User: The target is an archaeal DUF1829 domain-containing protein: MVSSLFLEDVIIWLDENEIRYTPNAKFTGKSGYDHLFDFVIPKSKRQPERILQAINRPSRDEAQAAAFAWFDTRDVRPPNSRAYAILNDSERDVPPTVIDALQSYDVRSIPWSKREAVVEELTMQDLDCINTFG

The starting binder is a nanobody: QVQLQESGGGLVQSGGSLRLSCAASRNIGSIFYMGWYRQAPGNQRELVASIIIDVPMDYVDSVKGRFTISRDIAENTVYLQMNSLNPEDTAVYYCKGLALRGRRLESYWGKGTQVTVSS

This is the structural model for those sequences.
Amino acid sequence: MVSSLFLEDVIIWLDENEIRYTPNAKFTGKSGYDHLFDFVIPKSKRQPERILQAINRPSRDEAQAAAFAWFDTRDVRPPNSRAYAILNDSERDVPPTVIDALQSYDVRSIPWSKREAVVEELTMQDLDCINTFG
Amino acid sequence: QVQLQESGGGLVQSGGSLRLSCAASRNIGSIFYMGWYRQAPGNQRELVASIIIDVPMDYVDSVKGRFTISRDIAENTVYLQMNSLNPEDTAVYYCKGLALRGRRLESYWGKGTQVTVSS
Repeated sequence: MVSSLFLEDVIIWLDENEIRYTPNAKFTGKSGYDHLFDFVIPKSKRQPERILQAINRPSRDEAQAAAFAWFDTRDVRPPNSRAYAILNDSERDVPPTVIDALQSYDVRSIPWSKREAVVEELTMQDLDCINTFG
Repeated sequence: QVQLQESGGGLVQSGGSLRLSCAASRNIGSIFYMGWYRQAPGNQRELVASIIIDVPMDYVDSVKGRFTISRDIAENTVYLQMNSLNPEDTAVYYCKGLALRGRRLESYWGKGTQVTVSS
């Protein structure tokens, strides 16, 4: 059961911004551990693969789990794949230790309240059609 | 029914050494994180050292250069080598593990082992 309305909120937000993704993507990491990622945004000519995880109750333990999933998986993904954690800050601020833990493993933290700052980055797919001159 | 078991604590003179061990029960699923925490009377429990597969180990500043964490992944056992101990290291030391069972993140704690450093 998806026990959190937060994951649903993230799904709605991605859909409203027309961000295409594969939900619940499973990858076997270099350790042999299977990892489930909430959203995978495919690479395009202009943007690398972007892998998103939603964390409803940000804690150090949840940050360490997300960081492990990424670090164990990144060597088996296409080069330059990027990882993001969307952190629910609706009820309380995200502790700095959560952000520090994610950053030390190259997982970009995105507080839910600041999600609009990354919309363009997540929506950029193939921009070649934009540059066509008539 | 203990899932993590610490050993190796005791009484030691200032400047001495101890080696703590934390063995995971073979009934625990795959543990990706193991760490040592300590709590002195009247204080909050604090991280001492941690280890994650293929990621940097964290140490609290007060133990850097004196304590070394290591892990036997095959046996799900973590060790803490404590050198140059001083009375401020006196605390109950707890082992912590994190595992994923399906989609659930599970946290496991040992019952703790007392370390007492006399002056």

Where do they meet, numbering each chain sequentially?

Model: At a helical stretch of the target carrying Asp61, Gln64, Ala65 and Phe68, and a neighbouring strand carrying Tyr33 and Leu36. All structures and outcomes here are model predictions, plausible but untested. Each candidate mutates the reference, the best binder so far.

User: Take Asp54→Arg in CDR2, with Leu98→Phe and Leu105→Ala in CDR3. Asp54 has no steady contact, both leucines touch target Asp61, and Leu105 also meets target Glu62 and Ala65. Is this favourable or unfavourable for binding?

Model: Unfavourable, by prediction, with no reliable docking. Alanine may leave a gap against the helix, but the three effects can't be separated.

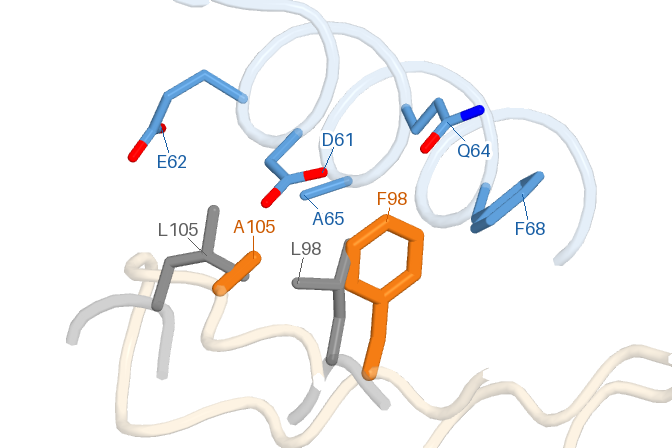
Leu98→Phe and Leu105→Ala by target Asp61, Glu62 and Ala65, with old side chains gray, new ones orange and target residues blue. Here and below, any dashes link polar atoms that lie close in one sampled model; the description keeps to bonds found in a majority of the models.

User: CDR2's Ile52 rests on target Phe68. Will the target be bound less tightly after Ile52→Tyr?

Model: No, about as tightly in the model. Tyrosine keeps that contact, and binder Ser107 gains a hydrogen bond to target Asp61. The ring seems tolerated without advantage, so the reference stays.

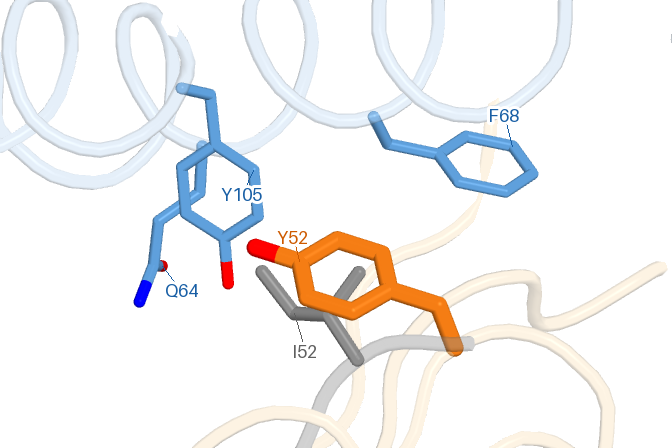
Ile52→Tyr near target Gln64, Phe68 and Tyr105.

User: In CDR1, Ser30 touches target Tyr33, and Phe32 touches target Ala65 and Phe68. CDR2's Ile53 also meets Phe68. Is binding better after Ser30→Asp, Phe32→Trp and Ile53→Thr, or not?

Model: It's predicted to be far worse, with no dependable placement. Added charge, bulk and polarity could each disturb this largely nonpolar patch.

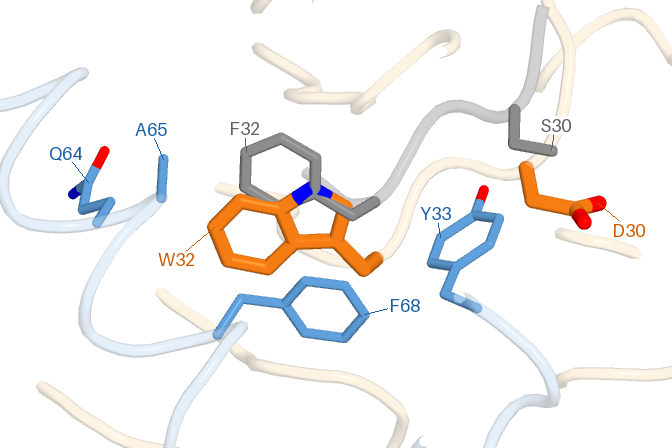
Phe32→Trp and Ser30→Asp near target Tyr33, Ala65 and Phe68.

User: Ile52 meets target Phe68, CDR2's Pro56 has no steady partner, and CDR3's Lys96 forms a salt bridge with target Asp61. Do Ile52→Val, Pro56→Arg and Lys96→Ser favour binding or disfavour it?

Model: They're expected to disfavour it, and the binder's position becomes uncertain. Serine can't keep the salt bridge, one possible cause among the three changes.

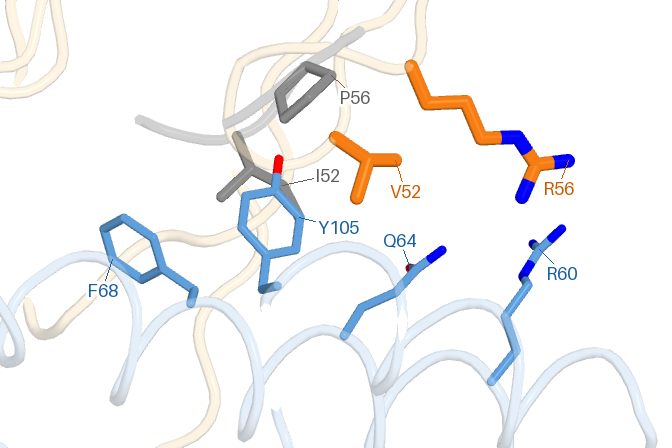
Ile52→Val and Pro56→Arg near target Arg60, Gln64 and Phe68.

User: CDR2's Asp58 pairs with target Arg60, while CDR3's Leu98 and Arg103 touch target Asp61 and Leu36 respectively. State whether Asp58→Val, Leu98→Val and Arg103→Tyr are favourable.

Model: They're computed to be very unfavourable, leaving no convincing complex. Removing two charges, one from a salt bridge, may matter, though no mutation is isolated.

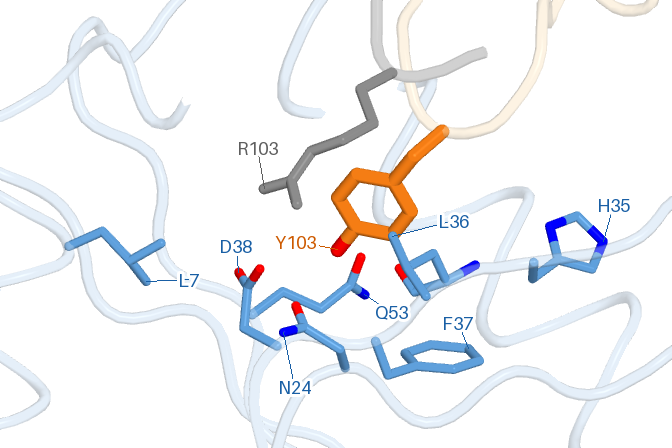
Arg103→Tyr, laid onto the earlier design's pose, near target Asn24, Leu36 and Asp38.

User: Will Leu98→Lys alone, at that contact with target Asp61, make binding less tight?

Model: No, tighter by prediction, and this becomes the reference. Lys98 takes over the Asp61 salt bridge from binder Lys96, and a positive charge probably suits that carboxylate better than a hydrocarbon does. The binder also shifts: its Arg26 hydrogen-bonds to the backbone of target Ser31, and its Ile52 leaves target Phe68.

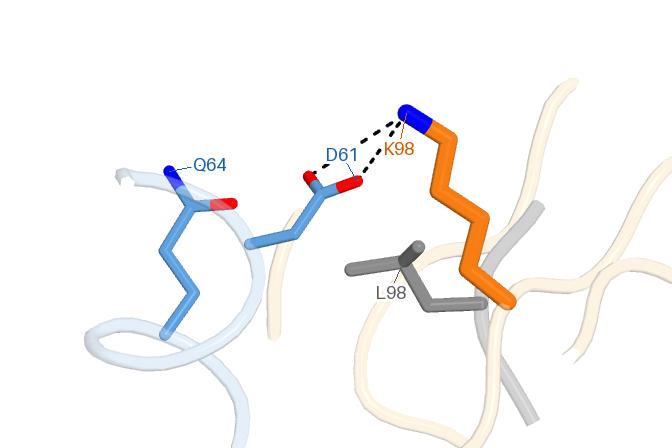
Leu98→Lys beside target Asp61 and Gln64.

User: Ile53 now lies against target Ala67, Phe68, Phe71 and Tyr105. Is binding better after Ile53→Phe?

Model: No, the model makes it far worse and finds no trustworthy pose. A ring looks suited to this aromatic patch, so the contacts don't explain the result. It may fit poorly in this particular binder.

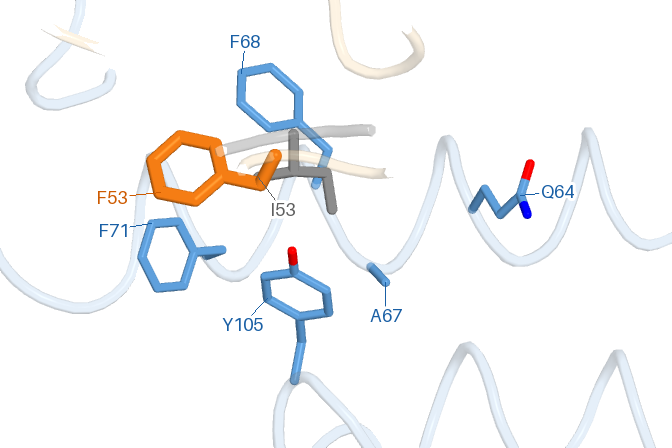
Ile53→Phe among target Ala67, Phe68, Phe71 and Tyr105.

User: Ile52 now touches target Gln64. Does Ile52→Leu favour binding or disfavour it?

Model: It disfavours predicted binding. Leucine still reaches Gln64, but binder Asp54 loses contact with target Phe71. Moving the side chain's branch point may nudge the loop.

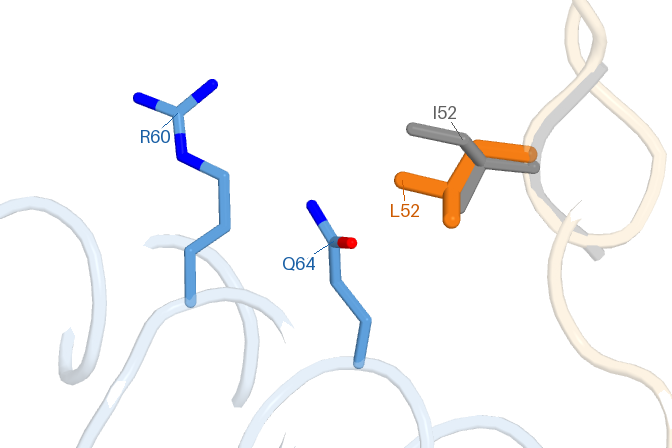
Ile52→Leu near target Arg60 and Gln64.

User: Combine Ile52→Leu and Ile53→Phe, at those same contacts, with Leu100→Arg in CDR3, where leucine touches target Ala65. Favourable or unfavourable?

Model: Strongly favourable in the prediction, and all three carry forward. Leu52 and Phe53 keep their predecessors' partners. Arg100 retains Ala65 and adds hydrogen bonds to target Gln53 and the backbone of target Leu36, which leucine's side chain cannot make. That anchoring may let CDR2 settle, or the two CDR2 mutations may suit each other. Either way, mutations that hurt singly can belong to a better combination.

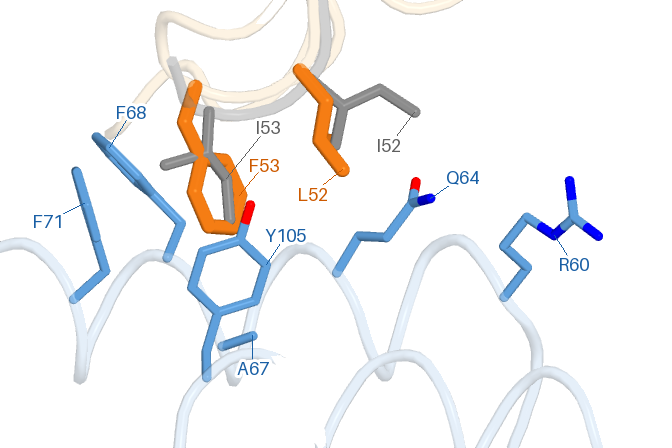
Ile53→Phe and Ile52→Leu near target Gln64, Phe68, Phe71 and Tyr105.

User: Pro56 still lacks a steady contact. Will the target be held less tightly after Pro56→Lys?

Model: No, more tightly as modelled, making this the reference. Lys56 has no steady partner either, but binder Val55 gains target Phe71, and binder Arg103 gains target Leu7. The effect seems indirect, perhaps because replacing proline frees the CDR2 backbone.

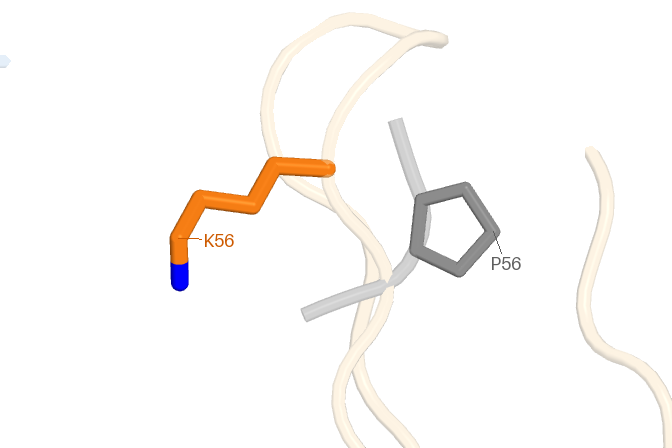
Pro56→Lys, with no target residue close enough to be drawn.

User: Ser30 sits against target Tyr33 and Phe68. Is binding better after Ser30→Val, or not?

Model: Not better; predicted binding is about unchanged, and the reference stays. Valine adds target His35, and binder Ile31 gains a backbone hydrogen bond to target Tyr33, but Arg100 loses its bond to target Leu36. These may cancel.

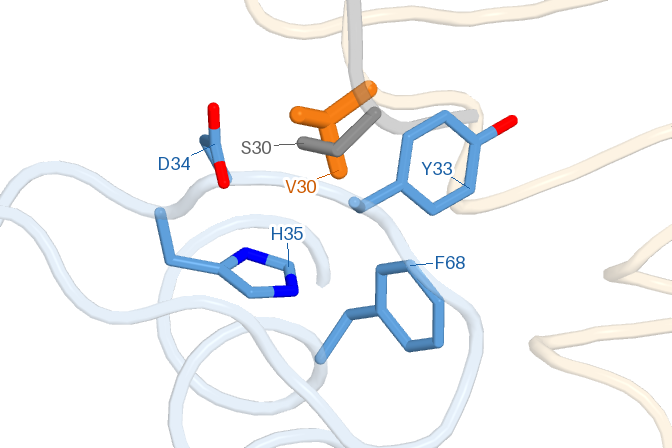
Ser30→Val near target Tyr33, His35 and Phe68.

User: In CDR1, Arg26 bonds to target Ser31's backbone and touches target Tyr33. Ser30 contacts target Tyr33 and Phe68, which Ile31 only grazes. Do Arg26→Lys, Ser30→Leu and Ile31→Leu favour binding?

Model: They disfavour it, the model suggests. Leu30 keeps both partners, but Lys26 loses the hydrogen bond and Leu31 merely brushes Phe68. The binder's framework Arg71 also loses its bond to target Tyr33. Weaker hydrogen bonding may be responsible, though no single mutation can be blamed.

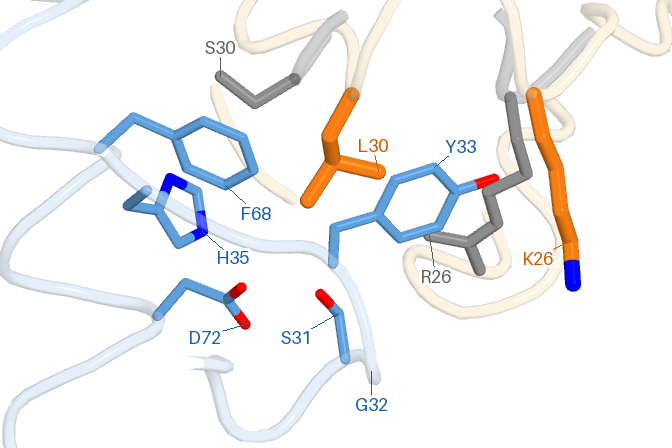
Ser30→Leu and Arg26→Lys near target Ser31, Tyr33 and Phe68.

User: Phe53 contacts target Ala67, Phe68, Phe71 and Tyr105. State whether the reversal Phe53→Ile is favourable.

Model: It's predicted to be unfavourable. Isoleucine meets the same residues, but the binder's framework Arg71 and Ile73 lose target Tyr33, despite some gains elsewhere. Phenylalanine apparently seats this binder better, although it hurt the earlier one, so its value depends on the surrounding sequence.

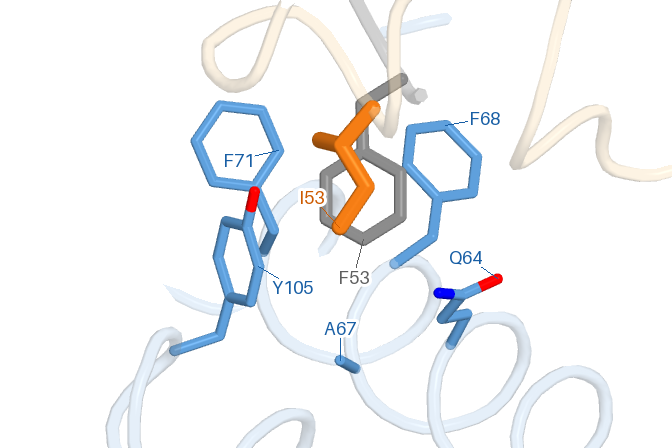
Phe53→Ile among target Ala67, Phe68, Phe71 and Tyr105.

User: Phe32 spans target Asp61, Gln64, Ala65 and Phe68. Will binding be less tight after Phe32→Leu?

Model: Yes, far less tight by prediction, with no credible docking. Leucine is also hydrophobic, so the ring's size and flat shape probably matter on this helix face.

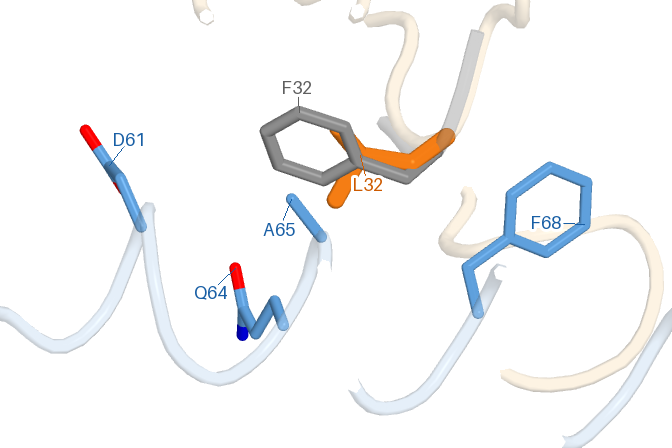
Phe32→Leu by target Asp61, Gln64, Ala65 and Phe68.

User: CDR1's Gly29 skims target Tyr33, Phe53 occupies the aromatic patch, and Leu105 touches target Asp61 and Glu62. Is binding better after Gly29→Asn, Phe53→Trp and Leu105→Gly?

Model: No, it's computed to be far worse, and the placement is unreliable. Tryptophan may crowd the patch, glycine removes packing, and asparagine could restrict CDR1. Their shares are unknown.

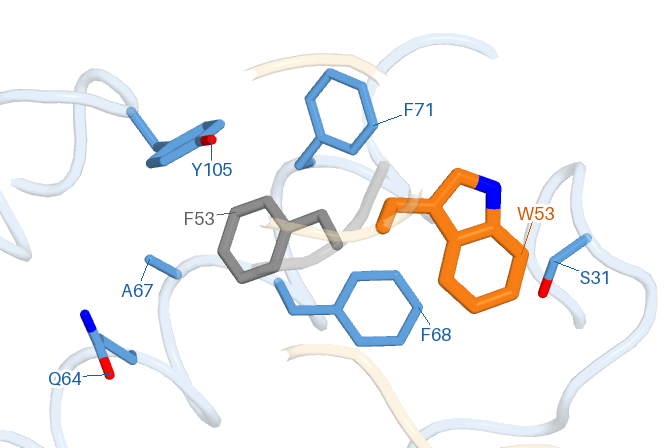
Phe53→Trp near target Ala67, Phe68, Phe71 and Tyr105.

User: Which design is best overall, and what does this target want?

Model: The best carries Ile52→Leu, Ile53→Phe, Pro56→Lys, Leu98→Lys and Leu100→Arg. It is predicted to bind far better than the start, with a confidently modelled interface: QVQLQESGGGLVQSGGSLRLSCAASRNIGSIFYMGWYRQAPGNQRELVASILFDVKMDYVDSVKGRFTISRDIAENTVYLQMNSLNPEDTAVYYCKGKARRGRRLESYWGKGTQVTVSS

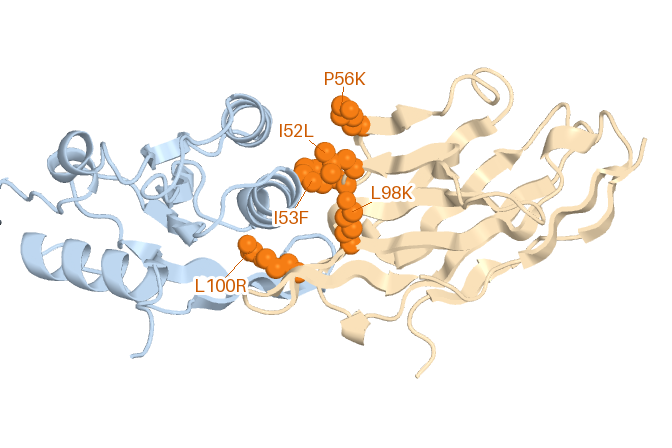
The whole final complex, target pale blue and binder pale orange, with side chains that differ from the start as orange spheres.

The predictions favour a hydrophobic core: binder Phe32 on the helix around target Ala65 and Phe68, and binder Leu52, Phe53 and Val55 over the patch around target Phe71 and Tyr105. Leu52 and Phe53 appear beneficial only in combination with Arg100, and Lys56 seems to help indirectly.

Around that core, they favour long, positive side chains. Binder Lys98 pairs with target Asp61, Arg100 bonds to target Gln53 and Leu36, and Arg103 reaches target Asp38 and Asn24. Binder Arg26 holds target Ser31's backbone, while framework Arg71 and Asn76 bond to target Tyr33. Binder position 30 accepts serine or valine.

The predictions argue against replacing Phe32 with leucine or, in this final setting, Phe53 with isoleucine. Tryptophan at either position and shrinking binder Leu105 also look risky, though that evidence comes only from combined mutations.